The nanobody covers a largely helical surface of a MarR family DNA-binding transcriptional regulator from Luteimicrobium subarcticum, where nonpolar patches lie among charged side chains. All structures and binding effects described here are computational predictions that experiments have yet to confirm.

Target sequence: MQDAVERTDVSSAPPVASAVAAARLARTVHRVDTLLDDRFRMVTHGGLTRRHWQLLTVLVDGVSDAETTTGVLRGYEPELADLVRRGWVVEDAGLRVTVEGSARYQEAIDEVVASREAAVDGIGADELAVAVDVLRRIAANLEK

Starting nanobody: EVQLVESGGGLVQAGGSLRLSCVASGIIFVLHAFAWYRQPPGNERDWVATIDQFSSVEADSVKGRFTVSRDNAKNTLYLQMNSLEPEDTATYYCWDDDDEIWGQGTLVTVSS

Backbone model:
């Protein structure tokens, strides 16, 4: 009788190697997050925040439900005041985005798209999807 | 209540086309990013496509055959699937990236 063929002996990775990999991941994630945030602020001009752009998106692309719009505005009072001060939004029988506001919004969209394309240049969409999935799995482990 | 409801799945012959819909409620749809995933029988859930307010991207395995899109006025996410192959047989799920919730899925079966 020939010797039994061993199925692959699943060796656990040394705990130290896995811990080193996790530490490298944490540092890399932090750096990428910081760089992405800095880039978003740079391309959206003048220090406007993601919350400013969310408010403009809702006003431009139209939530038609007054109750939903009121809920969004309740959380965004400082951002709304800033957009009004800039002349991008007017309060005239309701909130409306001005011609200048619409133009600035479109410029910001175009710049965000270009910036994202540059950030992932040379990196395939499937590679990015795997990276996101791995991070989601790590987050799930940490939430246990 | 955030809810995602997929529809449009069914039986289709290889080479055919199908359009899946995912209707979202309880959210400010225009502000959310969404994705399509699929789970072939007996396999893990695989990413198919992602779309947000700025751009969209499809997985290499379906690029040129599948297109993700959205209609913000209808709070609806779409997946247009053309040139279907038996390997595309799966339960298709929509995913709200911002709320981290899944729809219930719609079954697509592609026969040879």
């Amino acid at each position: 009788m020939q010797d039994a063929v061993e199925r692959t002996d699943v060796s656990s990775a040394p705990p130290v190697a896995s811990a080193v990999a996790a530490a490298r991941l944490a540092r890399t994630v932090h750096r990428v997050d910081t760089l992405l945030d800095d880039r978003f602020r740079m391309v959206t001009h003048g220090g406007l925040t993601r919350r400013h752009w969310q408010l403009l998106t809702v006003l431009v692309d139209g939530v038609s439900d007054a109750e939903t719009t009121t809920g969004v505005l309740r959380g965004y009072e400082p951002e709304l005041a800033d957009l009004v001060r800039r002349g991008w939004v007017v309060e005239d029988a309701g909130l409306r985005v001005t011609v200048e506001g619409s133009a600035r919004y479109q410029e910001a969209i175009d710049e965000v798209v270009a910036s994202r394309e540059a950030a992932v240049d040379g990196i395939g969409a499937d590679e990015l999807a795997v990276a996101v999935d791995v991070l989601r799995r790590i987050a799930a482990n940490l939430e246990k | 209540e955030v809810q995602l409801v997929e529809s449009g799945g069914g039986l289709v012959q290889a080479g055919g086309s199908l359009r899946l819909s995912c209707v979202a409620s309880g959210i400010i749809f225009v502000l959310h990013a969404f994705a399509w995933y699929r789970q072939p029988p007996g396999n893990e859930r695989d990413w198919v496509a992602t779309i947000d307010q700025f751009s969209s991207v499809e997985a290499d395995s379906v690029k040129g055959r599948f297109t993700v899109s959205r209609d913000n006025a209808k709070n609806t996410l779409y997946l247009q699937m053309n040139s279907l192959e038996p390997e595309d047989t799966a339960t298709y799920y929509c995913w709200d990236d911002d709320d981290e919730i899944w729809g219930q899925g719609t079954l697509v079966t592609v026969s040879s």

Residues are numbered sequentially along each chain, not by an antibody scheme. Each step edits the template, the best nanobody so far, and is compared with it.

## Step 1: A59V

Ala59 in CDR2 only grazes target Asp126. With A59V, predicted affinity is essentially unchanged, and the template stays. Valine brushes target Ala125 and Asp126, and binder Ser55 gains a hydrogen bond to target Arg116, with no evident net benefit.

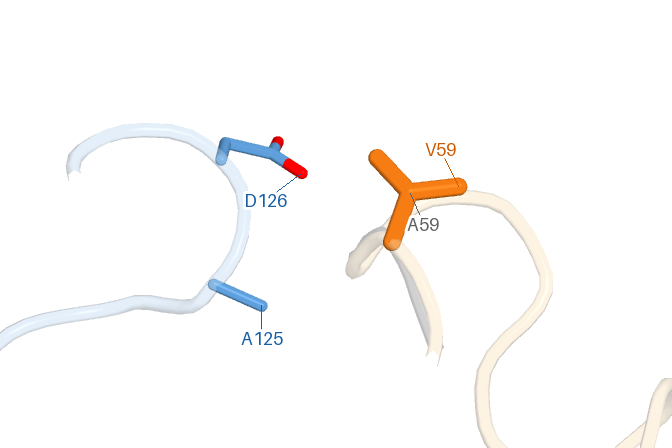
A59V beside target Ala125 and Asp126, with the old side chain gray, the new one orange and target residues blue. Dashes in these pictures mark polar contacts in a single prediction; the text counts only contacts that most of the models share.

## Step 2: L31Q

L31Q replaces a CDR1 leucine that rests against target Gln54, Thr57 and Val58. The variant ranks far worse and is dropped. No reliable binding pose emerges, perhaps because a polar amide poorly replaces leucine's nonpolar packing.

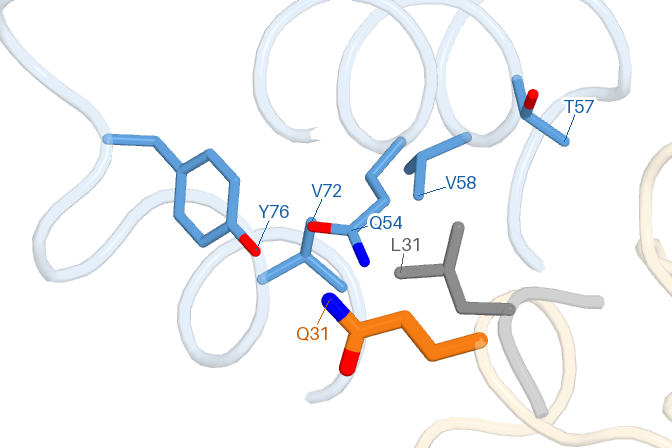
L31Q with target Gln54, Thr57 and Val58.

## Step 3: Q53N+F54W

In CDR2, Gln53 has no persistent target contact, while Phe54 lies against target Ile109, Val112 and Arg116. Q53N+F54W is predicted to bind more tightly and becomes the template. Asn53 hydrogen-bonds to target Asp61. Trp54 still packs against Ile109 and Val112 and adds a hydrogen bond to target Tyr105, which phenylalanine cannot form. Either edit, or both, could account for the gain.

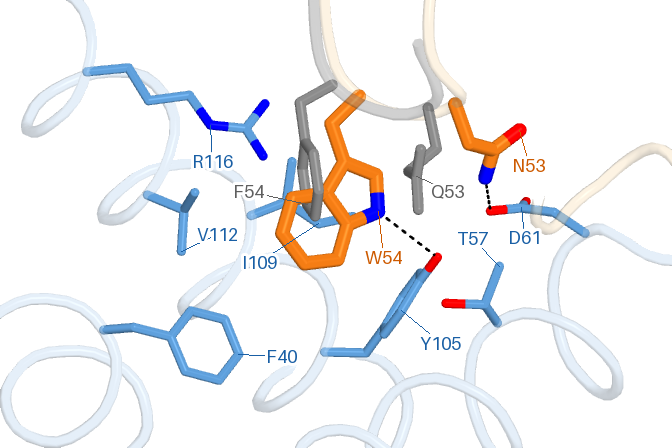
Q53N+F54W with target Asp61, Tyr105, Ile109 and Val112.

## Step 4: A59G

A59G removes the CDR2 methyl group at the position skimming target Asp126. Predicted affinity rises, and the edit joins the template. Glycine touches Asp126 just as lightly, so contacts do not explain the gain; added backbone freedom is one possibility.

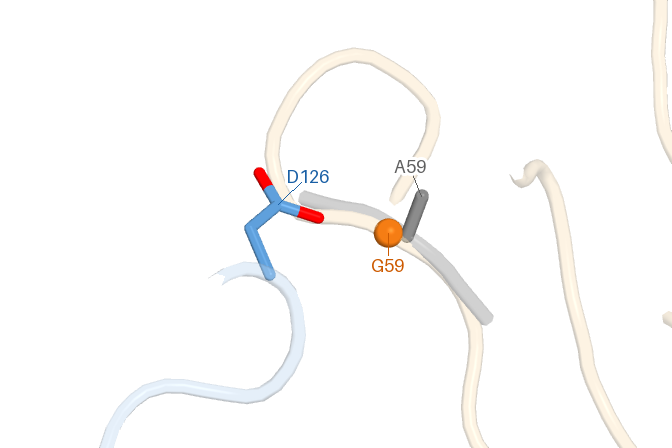
A59G beside target Asp126.

## Step 5: N53K+W54L

N53K+W54L replaces the CDR2 residues hydrogen-bonded to target Asp61 and Tyr105, respectively. The pair ranks worse and is discarded. Lys53 lies against target Thr57 instead of pairing with Asp61, while Leu54 keeps tryptophan's packing against target Ile109, Val112 and Arg116. The lost hydrogen bonds probably matter, although the edits cannot be judged separately.

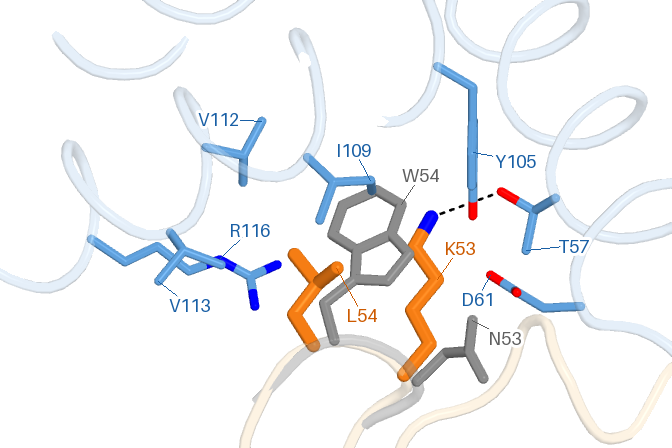
N53K+W54L with target Thr57, Asp61, Tyr105 and Ile109.

## Step 6: I28L

Ile28 in CDR1 contacts target Val72. Its isomeric replacement, I28L, is predicted to be deleterious, so isoleucine stays. Leucine still reaches Val72, but binder Val30 loses target Thr57, a cost apparently not offset by a salt bridge gained between binder Asp97 and target Arg136. The different branching may shift CDR1.

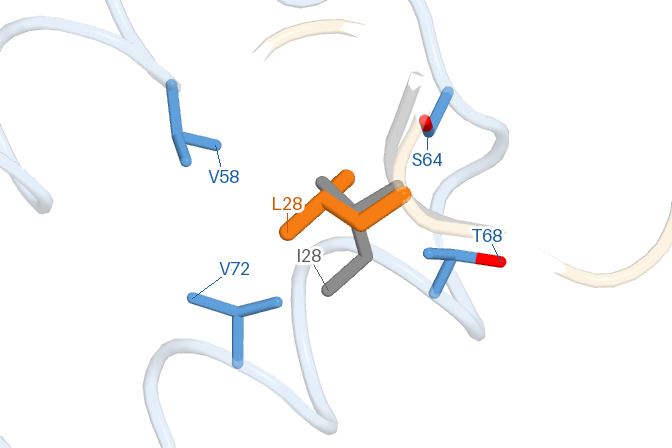
I28L with target Val58, Thr68 and Val72.

## Step 7: L31A

L31A shortens the CDR1 side chain seated on target Gln54, Thr57 and Val58. This variant is predicted to bind more weakly and is set aside. Alanine only brushes Gln54, binder Val30 loses target Thr57 and Gly62, and binder Asn53 loses its bond to target Asp61. Despite new contacts elsewhere, leucine's bulk seems needed to seat the neighboring residues.

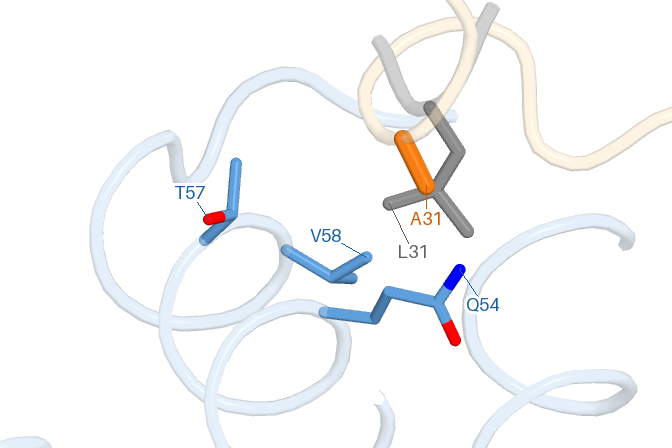
L31A with target Gln54, Thr57 and Val58.

## Step 8: W95F

Trp95 in CDR3 leans against target Arg136. W95F ranks better and is carried forward. Phenylalanine keeps that contact, and binder Asp97 and Glu100 gain salt bridges to Arg136 relative to the template. The smaller ring may give these carboxylates easier access. Elsewhere, binder Trp54 trades target Val112 for Thr57.

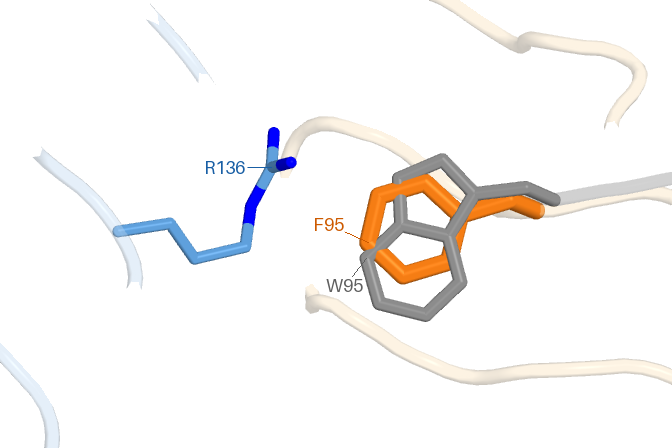
W95F beside target Arg136.

## Step 9: L31Y

L31Y puts an aromatic ring where CDR1 meets target Gln54, Thr57 and Val58. Predicted affinity falls sharply, and leucine is retained. The variant has no dependable pose. Tyrosine may be too large or polar for a site that, given the glutamine and alanine results, appears to suit a medium aliphatic side chain.

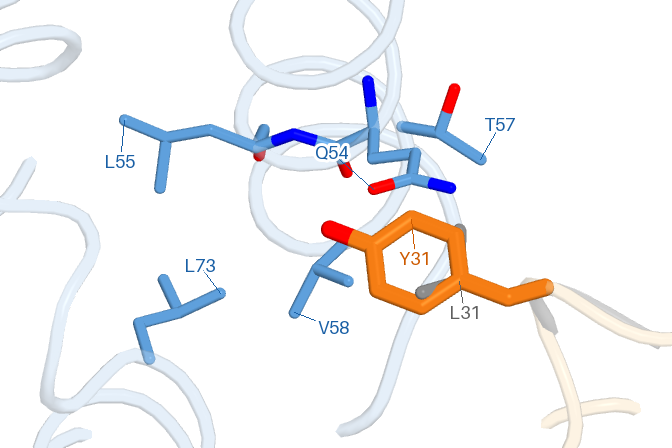
L31Y laid onto the template's pose, with target Gln54, Thr57 and Val58.

## Step 10: N53D

Asn53 in CDR2 hydrogen-bonds to target Asp61. N53D ranks worse, leaving the template unchanged. Aspartate only skims target Thr57 and Tyr105, and binder Asn72 loses its bond to the Asp61 backbone. Exchanging a hydrogen-bond donor for a negative charge probably introduces repulsion from Asp61.

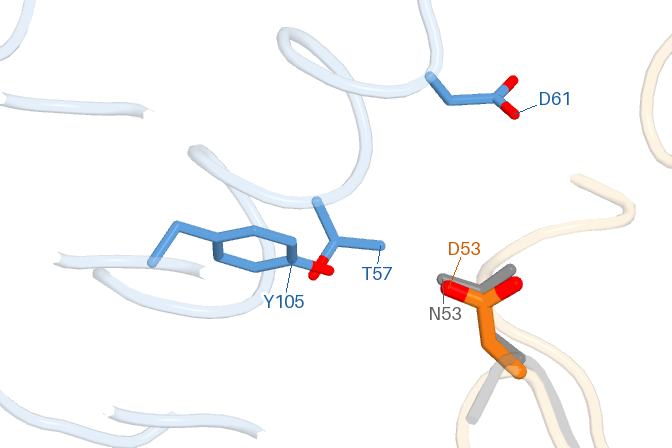
N53D with target Thr57, Asp61 and Tyr105.

## Step 11: F95K

F95K replaces the CDR3 ring that lies against target Arg136. The edit is predicted to be strongly deleterious and is not kept. Lysine brings its positive charge close to the arginine's, likely turning favorable packing into repulsion.

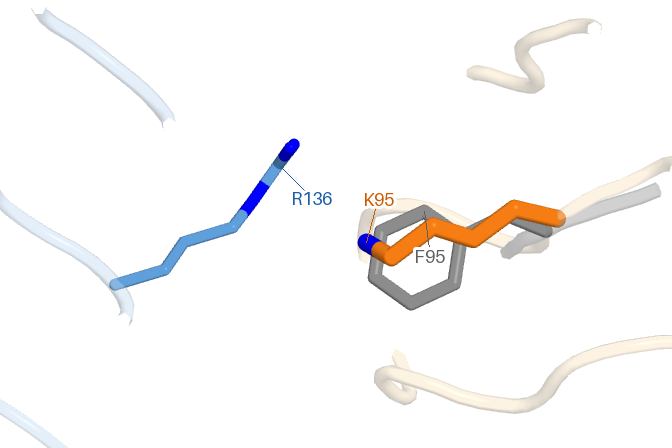
F95K beside target Arg136.

## Step 12: V30A

Val30 in CDR1 nestles against target Thr57, Val58, Asp61 and Gly62. With V30A, predicted affinity falls, so valine remains. Alanine makes only glancing contact with Thr57 and Asp61, and binder Asn72 loses its bond to the Asp61 backbone. Valine's branches appear necessary to fill this patch.

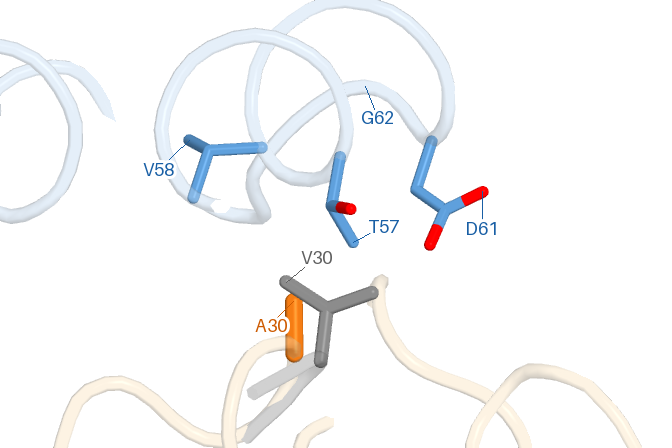
V30A with target Thr57, Val58, Asp61 and Gly62.

## Step 13: N53Y

N53Y substitutes a large ring for the CDR2 amide bonded to target Asp61. The design ranks worse and is not adopted. Tyrosine rests on target Thr57 without that bond, and binder Asp60 loses its backbone hydrogen bond to target Asp126. Some contacts form elsewhere, but asparagine remains the only residue tried here that engages Asp61, suggesting that a short donor fits best.

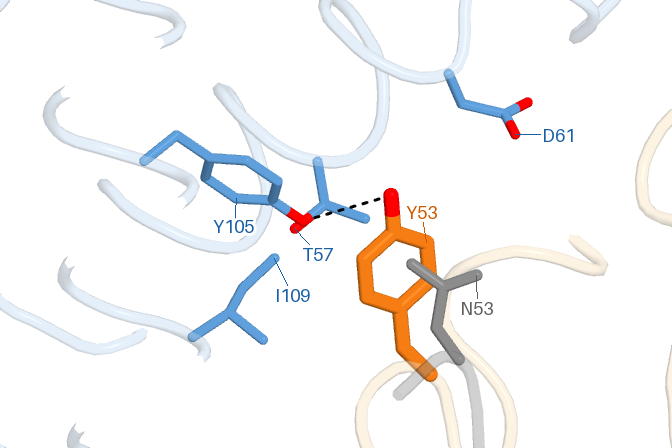
N53Y with target Thr57, Asp61 and Tyr105.

## Step 14: D52F

Asp52 in CDR2, initially salt-bridged to target Arg116, touches it only lightly in the current template. D52F is predicted to bind far more weakly and is dropped. No convincing pose is found. So faint a contact hardly explains the loss; the ring may crowd the interface or distort CDR2.

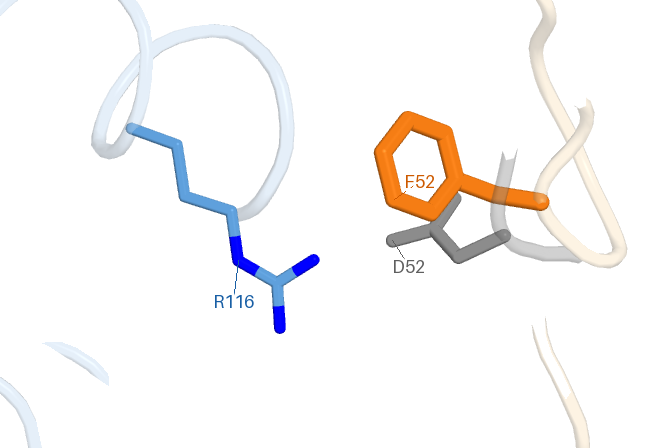
D52F beside target Arg116.

## Step 15: F95L

F95L exchanges the CDR3 ring on target Arg136 for an aliphatic side chain. The edit is predicted to be neutral, and the template keeps phenylalanine. Leucine makes only marginal contact with Arg136, which suggests that aromatic packing matters less here than being uncharged and moderate in size.

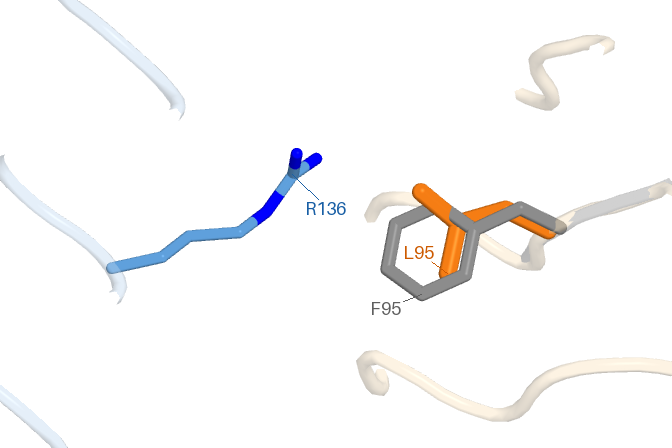
F95L beside target Arg136.

## Step 16: D97G

Asp97 in CDR3 forms a salt bridge with target Arg136. Predicted affinity falls steeply with D97G, and aspartate stays. Glycine has no lasting target contact, and binder Glu100 also loses its bridge to Arg136. Either the missing charge or a looser loop could be responsible.

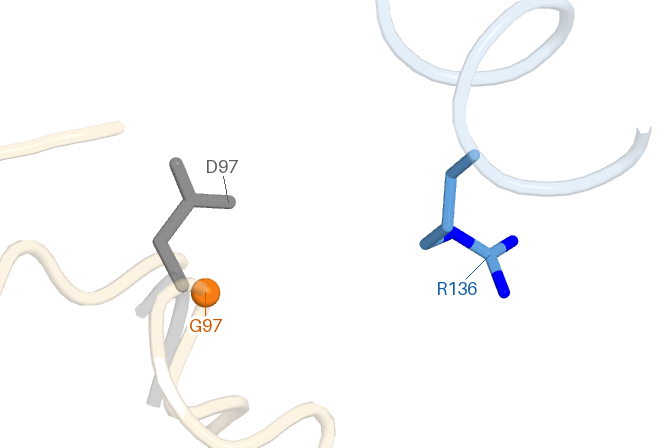
D97G beside target Arg136.

## Step 17: D97Q

D97Q places a neutral amide at the same CDR3 position, where aspartate pairs with target Arg136. It ranks far worse and is discarded. Glutamine makes no stable target contact, and the bridge from binder Glu100 again disappears. Since a polar side chain does not compensate, the lost carboxylate is the likelier cause for both variants.

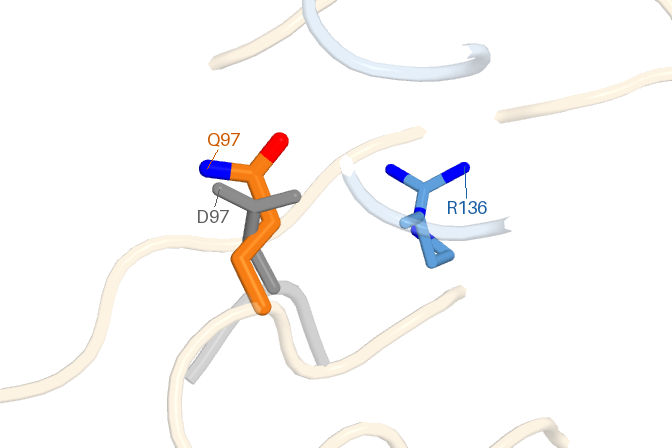
D97Q beside target Arg136.

## Step 18: G59N

Gly59 in CDR2 lies in light contact with target Asp126. G59N is predicted to be strongly deleterious, so glycine is retained. Asparagine hydrogen-bonds to Asp126, but binder Asp60 loses both its backbone bond and its packing with that residue. Valine was tolerated in the starting design, so size alone is an unlikely explanation; the amide may instead compete with Asp60.

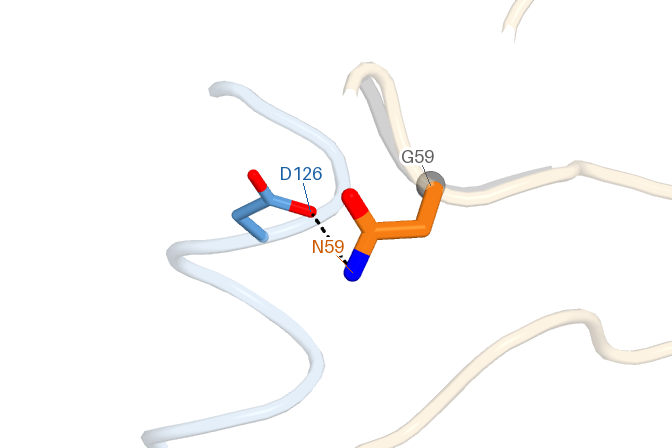
G59N beside target Asp126.

## The final design

The best design overall is the template from step 8, carrying Q53N+F54W+A59G+W95F. It ranks far better than the starting nanobody, and its interface is predicted with confidence.

Final nanobody: EVQLVESGGGLVQAGGSLRLSCVASGIIFVLHAFAWYRQPPGNERDWVATIDNWSSVEGDSVKGRFTVSRDNAKNTLYLQMNSLEPEDTATYYCFDDDDEIWGQGTLVTVSS

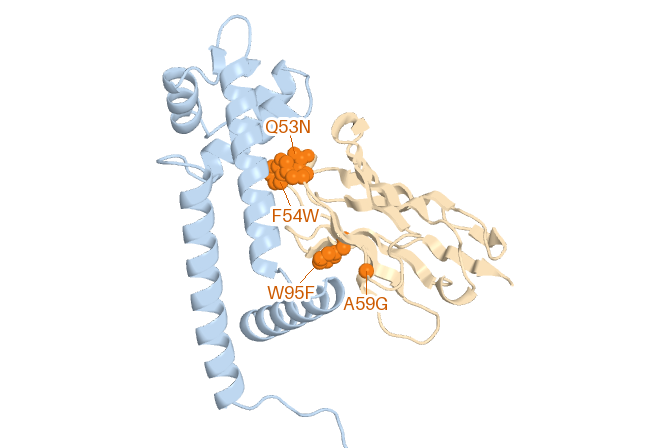
The final complex, with the target pale blue, the binder pale orange and side chains that differ from the start as orange spheres.

## What the target wants from a binder

In CDR1, the predictions favor closely fitted aliphatic side chains: Ile28 against target Val72, and Val30 and Leu31 over target Thr57 and Val58. In CDR2, they favor Asn53 as a short donor to target Asp61, together with Trp54, which packs against target Ile109 and hydrogen-bonds to Tyr105. Glycine is preferred at binder position 59, beside the backbone bond from Asp60 to target Asp126.

Target Arg136 is best met by binder Asp97, supported by Glu100, with phenylalanine or leucine at position 95. The framework also contributes, through contacts not tested by direct edits: Tyr37 with target Arg136, Trp47 with target Ala125 and Ala129, and Asn72 with the Asp61 backbone.

The predictions disfavor shrinking binder position 30 or 31, polar or bulky residues at 31, a large ring at 52, and an acid or tyrosine at 53. They also argue against asparagine at 59, a positive charge at 95 and loss of the carboxylate at 97.